The starting design was an antibody Fv that sat against the strands and an adjoining loop of its target, the S1 motif domain of small ribosomal subunit protein bS1 from Staphylococcus aureus. All structures and binding changes here are computational predictions, not observations.

Target sequence: GDVIDGKVARLTQFGAFIDIGGVDGLVHVSELSHEHVQTPEEVVSIGQDVKVKIKSIDRDTERISLSIK

Starting design: VH: QVQLQESGPGLVKPSQTLSLTCSFSGFSKLNTLHHYGWIRQPSGKGLEWLAHIDYVDSPTYNPSLKSRLTISKDTSKNQVSLKITSVTAADTAVYFCAHLDLFRVAFDYWGQGTLVTVSS VL: DIQMTQSTSSLSASVGDRVTITCRASQSIEDFLNWYQQKPGKAVKLLIYYASKLQSGVPSRFSGSGSGTDYTLTISSLQQEDFATYFCQQTDSPTLTFGQGTKLEIK

Predicted starting complex, target first:
Amino acid sequence: GDVIDGKVARLTQFGAFIDIGGVDGLVHVSELSHEHVQTPEEVVSIGQDVKVKIKSIDRDTERISLSIK
Amino acid sequence: QVQLQESGPGLVKPSQTLSLTCSFSGFSKLNTLHHYGWIRQPSGKGLEWLAHIDYVDSPTYNPSLKSRLTISKDTSKNQVSLKITSVTAADTAVYFCAHLDLFRVAFDYWGQGTLVTVSS
Amino acid sequence: DIQMTQSTSSLSASVGDRVTITCRASQSIEDFLNWYQQKPGKAVKLLIYYASKLQSGVPSRFSGSGSGTDYTLTISSLQQEDFATYFCQQTDSPTLTFGQGTKLEIK
């Protein structure tokens, strides 16, 4: 549930990868805005500073799920 | 261990609805971003993506088939399902279930496939 | 829709050969290009994702390269178990599309 600072590193049709201090997490497109978003480019850009909330961490795969909402 | 297994009727008559179920297991419960999709392959032909469903049950369909397809997921049963209405011989194929990984942006695990034949 | 073209439908090679398989997209797909291996009676296996990244458990003799519209899968020293059909796939568009496949056969 922590809110942390990150920077948009890469965009995919399914969401955005966010650099959160040397590791990347993923914000699913459904977590980019409370409104329906067709593509991540509608609401974020590569290099943009964002605040994100950690939804889950899988330490075995080093995968972090994030939300901007 | 990640596993996906398709189950289908084997034989379906033209104009009927084809129903497929995929049972999945072994995916991480710590990472909730699990998407599942269906791909088919007619005998001797290439792969055709049909649909996938995201972790919040929002579907995406191949536009060429969208009017005939319904994908759904029941997480409590670890199942994803596909229905294809008004089938014809052109729907005869091996049907695959696959996990769509959003970090790789790829279908990283596939089932073995199940053959469905549409014939009178 | 983005069309994916594998110009060679069938390719014959011998164990030990260096093999390249090409894939062309009808528009730039920004490295959202995957390679899959299919053997009869087996589940399809992801080999390469994001143009050049090797999937876990895939031997290092497999590599991917390319950018924009033109992509290549390379097998540096072909092994007996590598005889299979290989598909490229783009995931840049919401409509996901595969190439028609390249069958790699024993010479």
């Amino acid at each position: 549930g922590d809110v942390i600072d990150g920077k948009v590193a890469r965009l995919t049709q399914f969401g955005a990868f966010i650099d959160i201090g040397g590791v990347d997490g993923l914000v699913h497109v459904s977590e980019l805005s409370h409104e329906h978003v067709q593509t991540p480019e509608e609401v974020v850009s590569i290099g943009q500073d964002v605040k994100v909330k950690i939804k889950s961490i899988d330490r075995d795969t080093e995968r972090i799920s994030l939300s901007i909402k | 261990q990640v596993q996906l297994q398709e189950s289908g009727p084997g034989l379906v008559k033209p104009s009927q609805t084809l129903s497929l179920t995929c049972s999945f297991s072994g995916f991480s419960k710590l990472n909730t971003l699990h998407h599942y999709g269906w791909i088919r392959q007619p005998s001797g032909k290439g792969l055709e993506w049909l649909a996938h469903i995201d972790y919040v049950d929002s579907p995406t369909y191949n536009p060429s088939l969208k009017s005939r397809l319904t994908i759904s997921k029941d997480t409590s049963k670890n199942q994803v399902s596909l229905k294809i209405t008004s089938v014809t011989a052109a729907d005869t194929a091996v049907y695959f279930c696959a996990h769509l990984d959003l970090f790789r942006v790829a279908f990283d695990y596939w089932g073995q496939g199940t053959l469905v034949t549409v014939s009178s | 829709d983005i069309q994916m073209t594998q110009s060679t439908s069938s390719l014959s090679a011998s164990v030990g050969d260096r093999v390249t398989i090409t894939c062309r997209a009808s528009q730039s797909i920004e490295d959202f290009l995957n390679w899959y291996q299919q053997k009869p009676g087996k589940a399809v296996k992801l080999l390469i994702y994001y143009a050049s990244k090797l999937q876990s458990g895939v031997p290092s003799r497999f590599s991917g390269s390319g950018s924009g519209t033109d992509y290549t899968l390379t097998i540096s020293s072909l092994q007996q178990e590598d005889f299979a059909t290989y598909f490229c796939q783009q995931t840049d568009s919401p409509t996901l599309t595969f190439g028609q496949g390249t069958k790699l056969e024993i010479k």

Numbering is sequential along each chain. H: and L: mark the binder's heavy and light chains, and unprefixed residues belong to the target.

Target Phe14 lay among H:His52, H:Leu100, H:Leu102 and H:Val105. In CDR-H3, H:Phe103 covered Phe17, Leu26 and Arg63, while H:Asp101 formed a salt bridge with that arginine. H:Leu33, H:His35 and H:Tyr55 met His28, and H:Ser28 hydrogen-bonded to Asp58. The light chain reached Arg10, Thr12 and Gln13. Each design was built on, and compared with, the best so far, called the parent.

The first design put threonine in place of H:Val105 in CDR-H3. Where this substitution was made, predicted affinity was preserved. Valine had touched Thr12 and Phe14, whereas the similarly shaped but more polar threonine met only Phe14. The Thr12 contact seemed dispensable, and the starting design remained the parent.

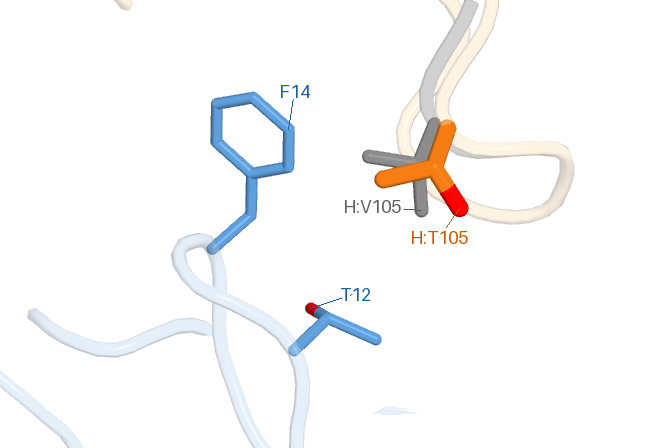
Threonine (orange) in place of H:Val105 (gray), with target Thr12 and Phe14 in blue. These views use one predicted model apiece and draw its polar contacts as dashes; some don't hold up in repeat predictions, and the text doesn't count them.

The binder with histidine in place of H:Tyr55, in CDR-H2, was expected to bind more avidly than the parent. Both rings rested against target His28, so the contacts alone did not explain the gain, although the smaller ring may have fitted there more comfortably. This design became the parent.

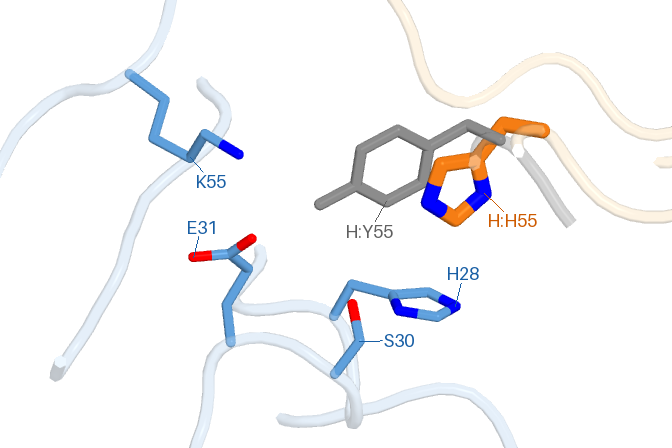
Histidine in place of H:Tyr55, with target His28, Ser30, Glu31 and Lys55.

Glutamate in place of H:Phe103, in CDR-H3, was predicted to hurt binding severely. In the parent, the phenyl ring lay across Phe17, Leu26, Arg63 and Ile64. The variant could not be placed reliably on the target, leaving its contacts unknown. A charged carboxylate was probably ill suited to this largely hydrophobic patch, even with an arginine nearby.

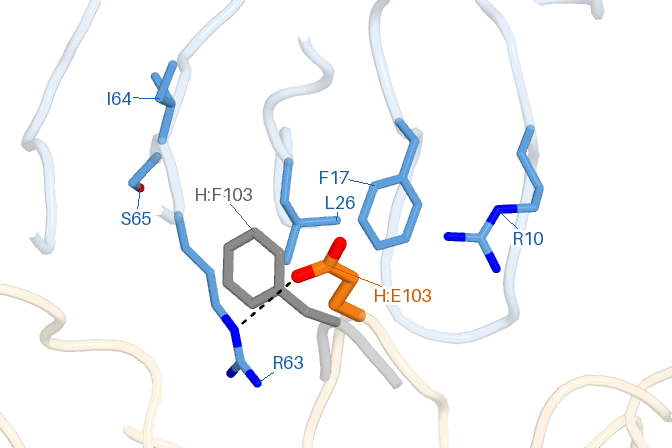
Glutamate in place of H:Phe103, with target Phe17, Leu26, Arg63 and Ile64.

With phenylalanine in place of H:Leu102 in CDR-H3 and asparagine in place of L:Pro94 in CDR-L3, computed affinity fell sharply. The leucine had leaned on Phe14, and the proline had only grazed Gln13. No trustworthy bound arrangement emerged. The larger ring may have crowded the site, or losing proline may have loosened its loop, but the effects could not be separated.

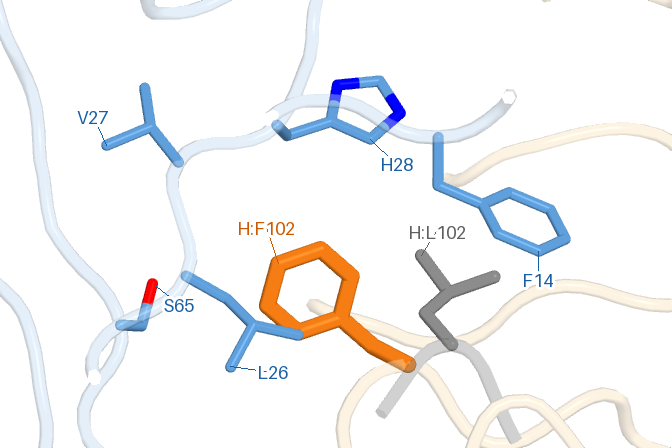
Phenylalanine in place of H:Leu102, with target Phe14, Leu26 and His28.

The design with valine in place of H:Leu30 in CDR-H1 and proline in place of H:Val105 was modelled as binding more avidly than the parent. Valine stayed against Asp58 but lacked leucine's backbone hydrogen bond to Ser56. Proline kept Phe14 and, in this model, let go of Thr12. No added contact accounted for the improvement. Proline might have stiffened CDR-H3 usefully, though neither substitution could be credited alone. Both were carried forward.

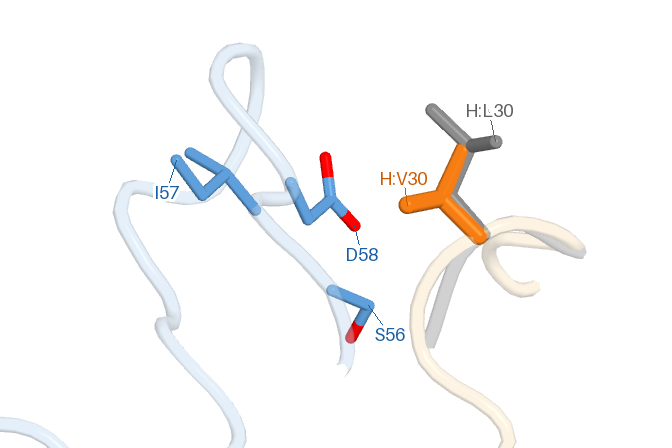
Valine in place of H:Leu30, with target Ser56, Ile57 and Asp58.

Isoleucine in place of H:Leu33, in CDR-H1, hurt predicted binding. Leucine had sat against His28, whereas its isomer only brushed His28 and Ser65. Branching closer to the backbone apparently drew the side chain away from the histidine ring. H:Leu102 picked up a contact with Leu26, but the parent stood.

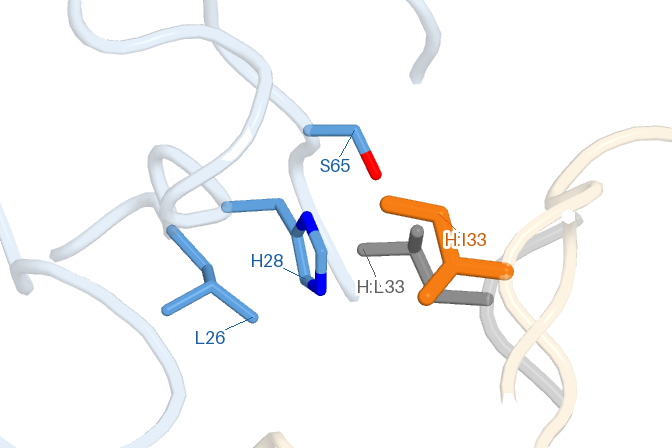
Isoleucine in place of H:Leu33, with target Leu26, His28 and Ser65.

Where serine was put in place of H:His55, modelled affinity dropped steeply. Histidine had lain against target His28, but serine found no stable partner. H:Leu33 also left His28 for Asp58 and Arg63, and H:Phe103 lost Ile64, although H:Leu102 gained Leu26. A ring at this position seemed to help keep the neighbouring loops seated, so the parent kept its histidine.

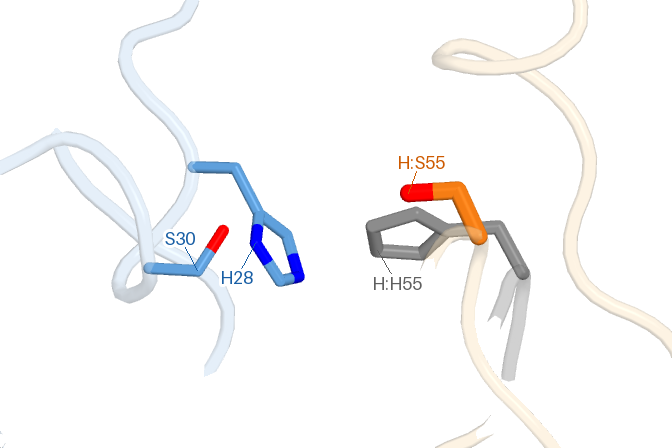
Serine in place of H:His55, with target His28 and Ser30.

The binder with tyrosine in place of H:Leu33 and isoleucine in place of H:Asp101 was expected to bind far less avidly than the parent. These substitutions removed the leucine beside His28 and the carboxylate paired with Arg63, and the resulting complex was too uncertain to interpret. Added bulk, the missing salt bridge or both could have been responsible.

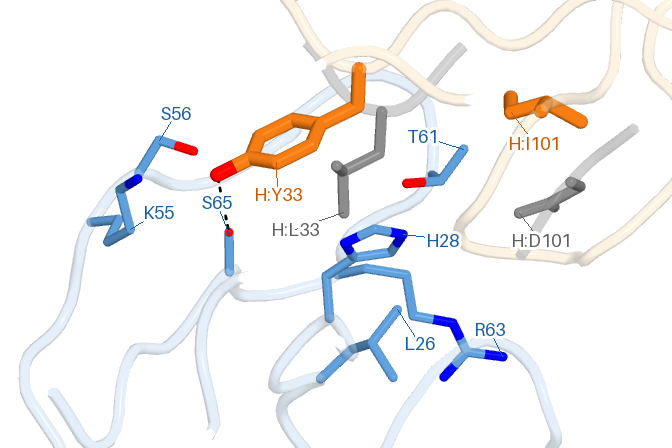
Tyrosine in place of H:Leu33 and isoleucine in place of H:Asp101, with target Leu26, His28, Arg63 and Ser65.

Valine in place of H:Leu102 weakened computed binding. Like leucine, it touched Phe14, and it also reached Leu26, while H:Phe103 added Ser65. Touching more residues therefore did not make a better design. Leucine's longer side chain perhaps fitted Phe14 more closely, and it was retained.

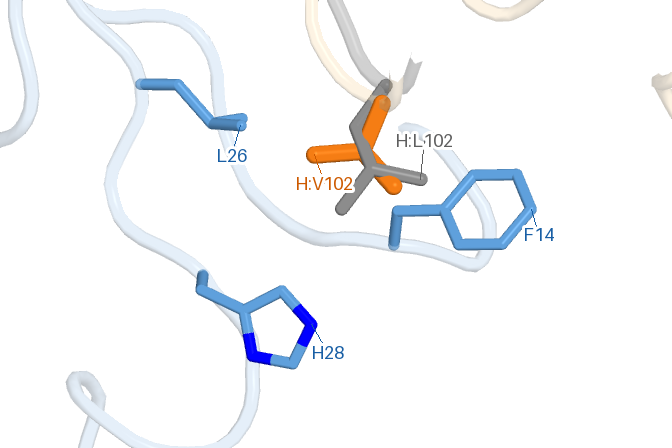
Valine in place of H:Leu102, with target Phe14, Leu26 and His28.

With methionine in place of H:Phe103 and leucine in place of L:Thr91 in CDR-L3, predicted affinity fell a long way. Methionine kept Phe17, Leu26 and Arg63 but exchanged Ile64 for Gly25. The new leucine preserved the backbone hydrogen bond to Gln13 and added contact with Phe14. Elsewhere, H:Leu102 gained Leu26 and H:Leu33 lost His28. Removing the aromatic ring was a plausible cause, which this pair alone could not establish.

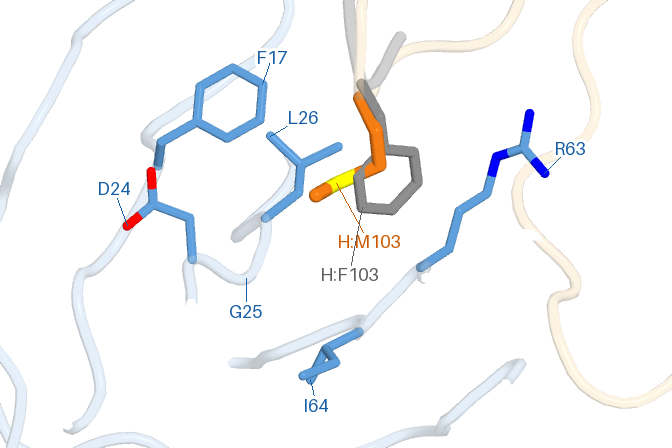
Methionine in place of H:Phe103, with target Phe17, Gly25, Leu26, Arg63 and Ile64.

The design with asparagine in place of H:Val30 was predicted to bind less avidly than the parent. The backbone hydrogen bond to Ser56 returned, but valine's packing against Asp58 disappeared. That trade suggested that a snug side chain mattered more here than the hydrogen bond. Valine stayed.

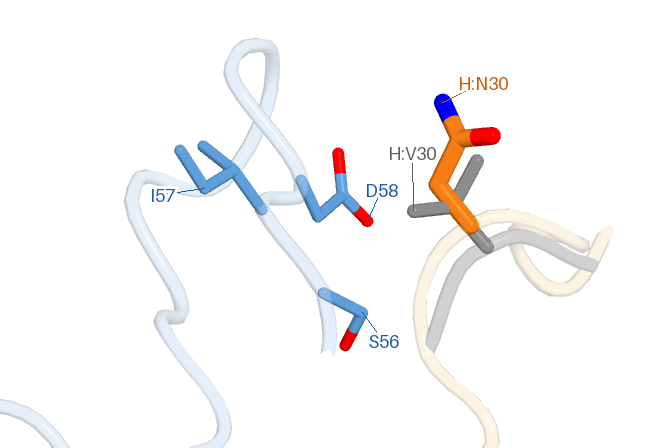
Asparagine in place of H:Val30, with target Ser56, Ile57 and Asp58.

Phenylalanine in place of H:Val30, combined with isoleucine in place of H:Leu102, hurt modelled binding. Valine had nestled against Asp58, but the bulkier ring merely skimmed Ser56, Ile57 and Asp58. Isoleucine kept Phe14 and added Leu26, much as valine had there, and H:Leu33 came away from His28. Either side chain may have been a poorer fit, and neither was kept.

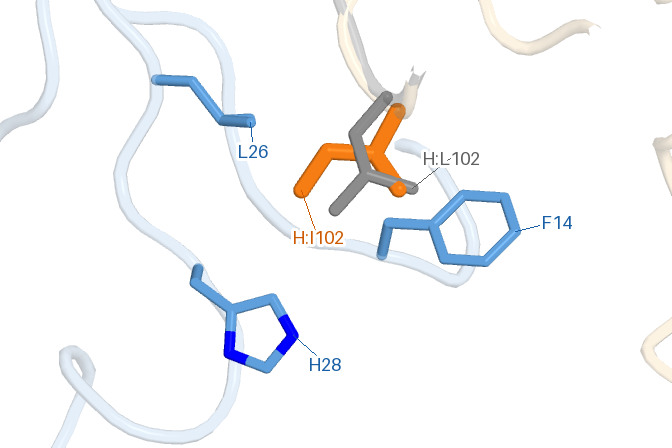
Isoleucine in place of H:Leu102, with target Phe14, Leu26 and His28.

Where glutamate stood in place of H:Arg104 in CDR-H3 and asparagine in place of L:Tyr50 in CDR-L2, computed affinity declined. The arginine had been close to the like charge of target Arg63, yet glutamate made only marginal contact with it and no salt bridge. Asparagine scarcely reached Arg10, against which tyrosine had rested. The lost packing may have outweighed any relief from repulsion, and the parent was unchanged.

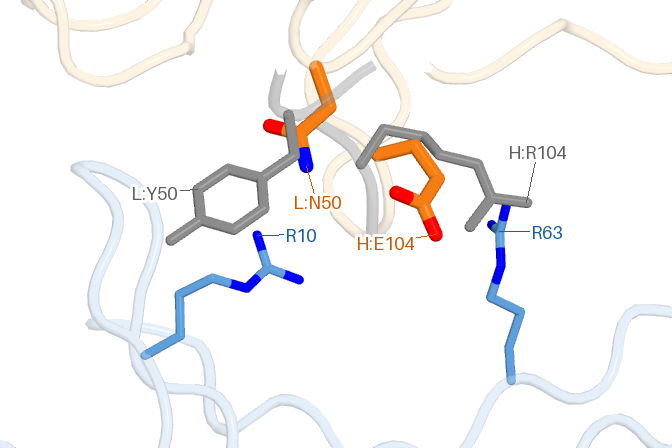
Glutamate in place of H:Arg104 and asparagine in place of L:Tyr50, with target Arg10 and Arg63.

The binder with methionine in place of H:Phe103, this time alone, was expected to bind much less avidly than the parent. Methionine again held Phe17, Leu26 and Arg63 but lost Ile64. Neither a new salt bridge from H:Asp108 to Arg63 nor contact between H:Leu102 and Leu26 compensated. Hydrophobicity alone seemed insufficient at a site that probably favored a broad, rigid ring.

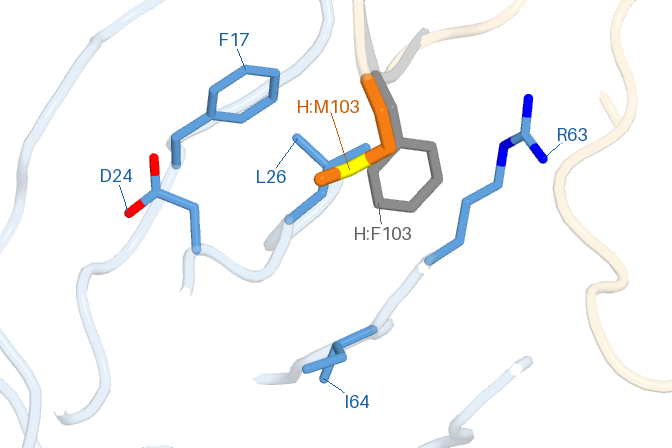
Methionine in place of H:Phe103, with target Phe17, Asp24, Leu26, Arg63 and Ile64.

Aspartate in place of L:Phe32, in CDR-L1, helped predicted binding. The phenyl ring had lain against Arg10 and Thr12, whereas aspartate formed a salt bridge with Arg10. H:Arg104 also gained a backbone hydrogen bond to that residue. An opposite charge appeared to suit the arginine better than a nonpolar ring at this position, and the substitution was kept.

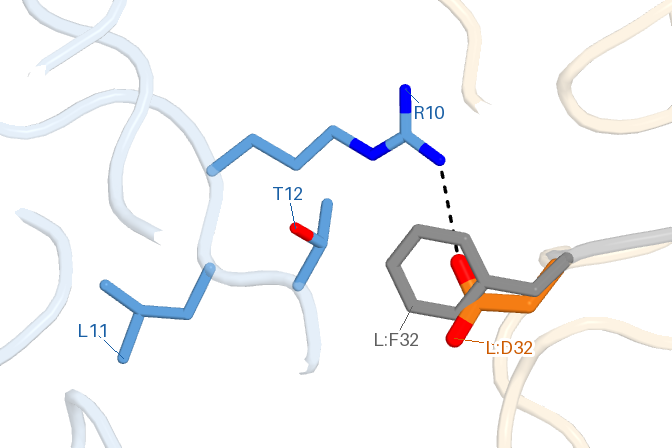
Aspartate in place of L:Phe32, with target Arg10, Leu11 and Thr12.

The best design overall carried H:Val30, H:His55, H:Pro105 and L:Asp32. It was predicted to bind far better than the start, with a confidently modelled interface in which H:Pro105 touched both Thr12 and Phe14.

Final design: VH: QVQLQESGPGLVKPSQTLSLTCSFSGFSKVNTLHHYGWIRQPSGKGLEWLAHIDHVDSPTYNPSLKSRLTISKDTSKNQVSLKITSVTAADTAVYFCAHLDLFRPAFDYWGQGTLVTVSS VL: DIQMTQSTSSLSASVGDRVTITCRASQSIEDDLNWYQQKPGKAVKLLIYYASKLQSGVPSRFSGSGSGTDYTLTISSLQQEDFATYFCQQTDSPTLTFGQGTKLEIK

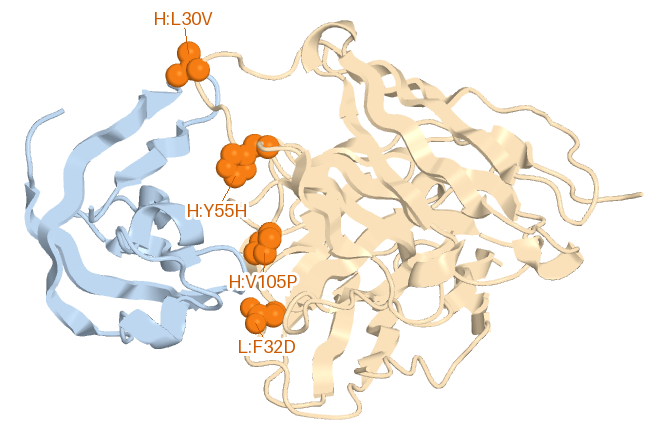
The final complex, with the target pale blue, the binder pale orange and side chains that differ from the start as orange spheres.

Taken together, the predictions favored an aromatic H:Phe103 over Leu26, Arg63 and Ile64, and leucine at H:102 against Phe14, alongside H:His52, H:Leu100 and a compact residue at H:105. Target His28 was best served by H:Leu33 and H:His55, and Asp58 by a modest aliphatic side chain at H:30. The preferred design met Arg10 with L:Asp32 and L:Tyr50, paired Arg63 with H:Asp101, and held Gln13 through backbone hydrogen bonds from L:Thr91 and L:Ser93, although of these only L:32 was varied alone. The predictions argued against glutamate or methionine at H:103, side chains branched near the backbone at H:33 or H:102, serine at H:55 and asparagine at H:30.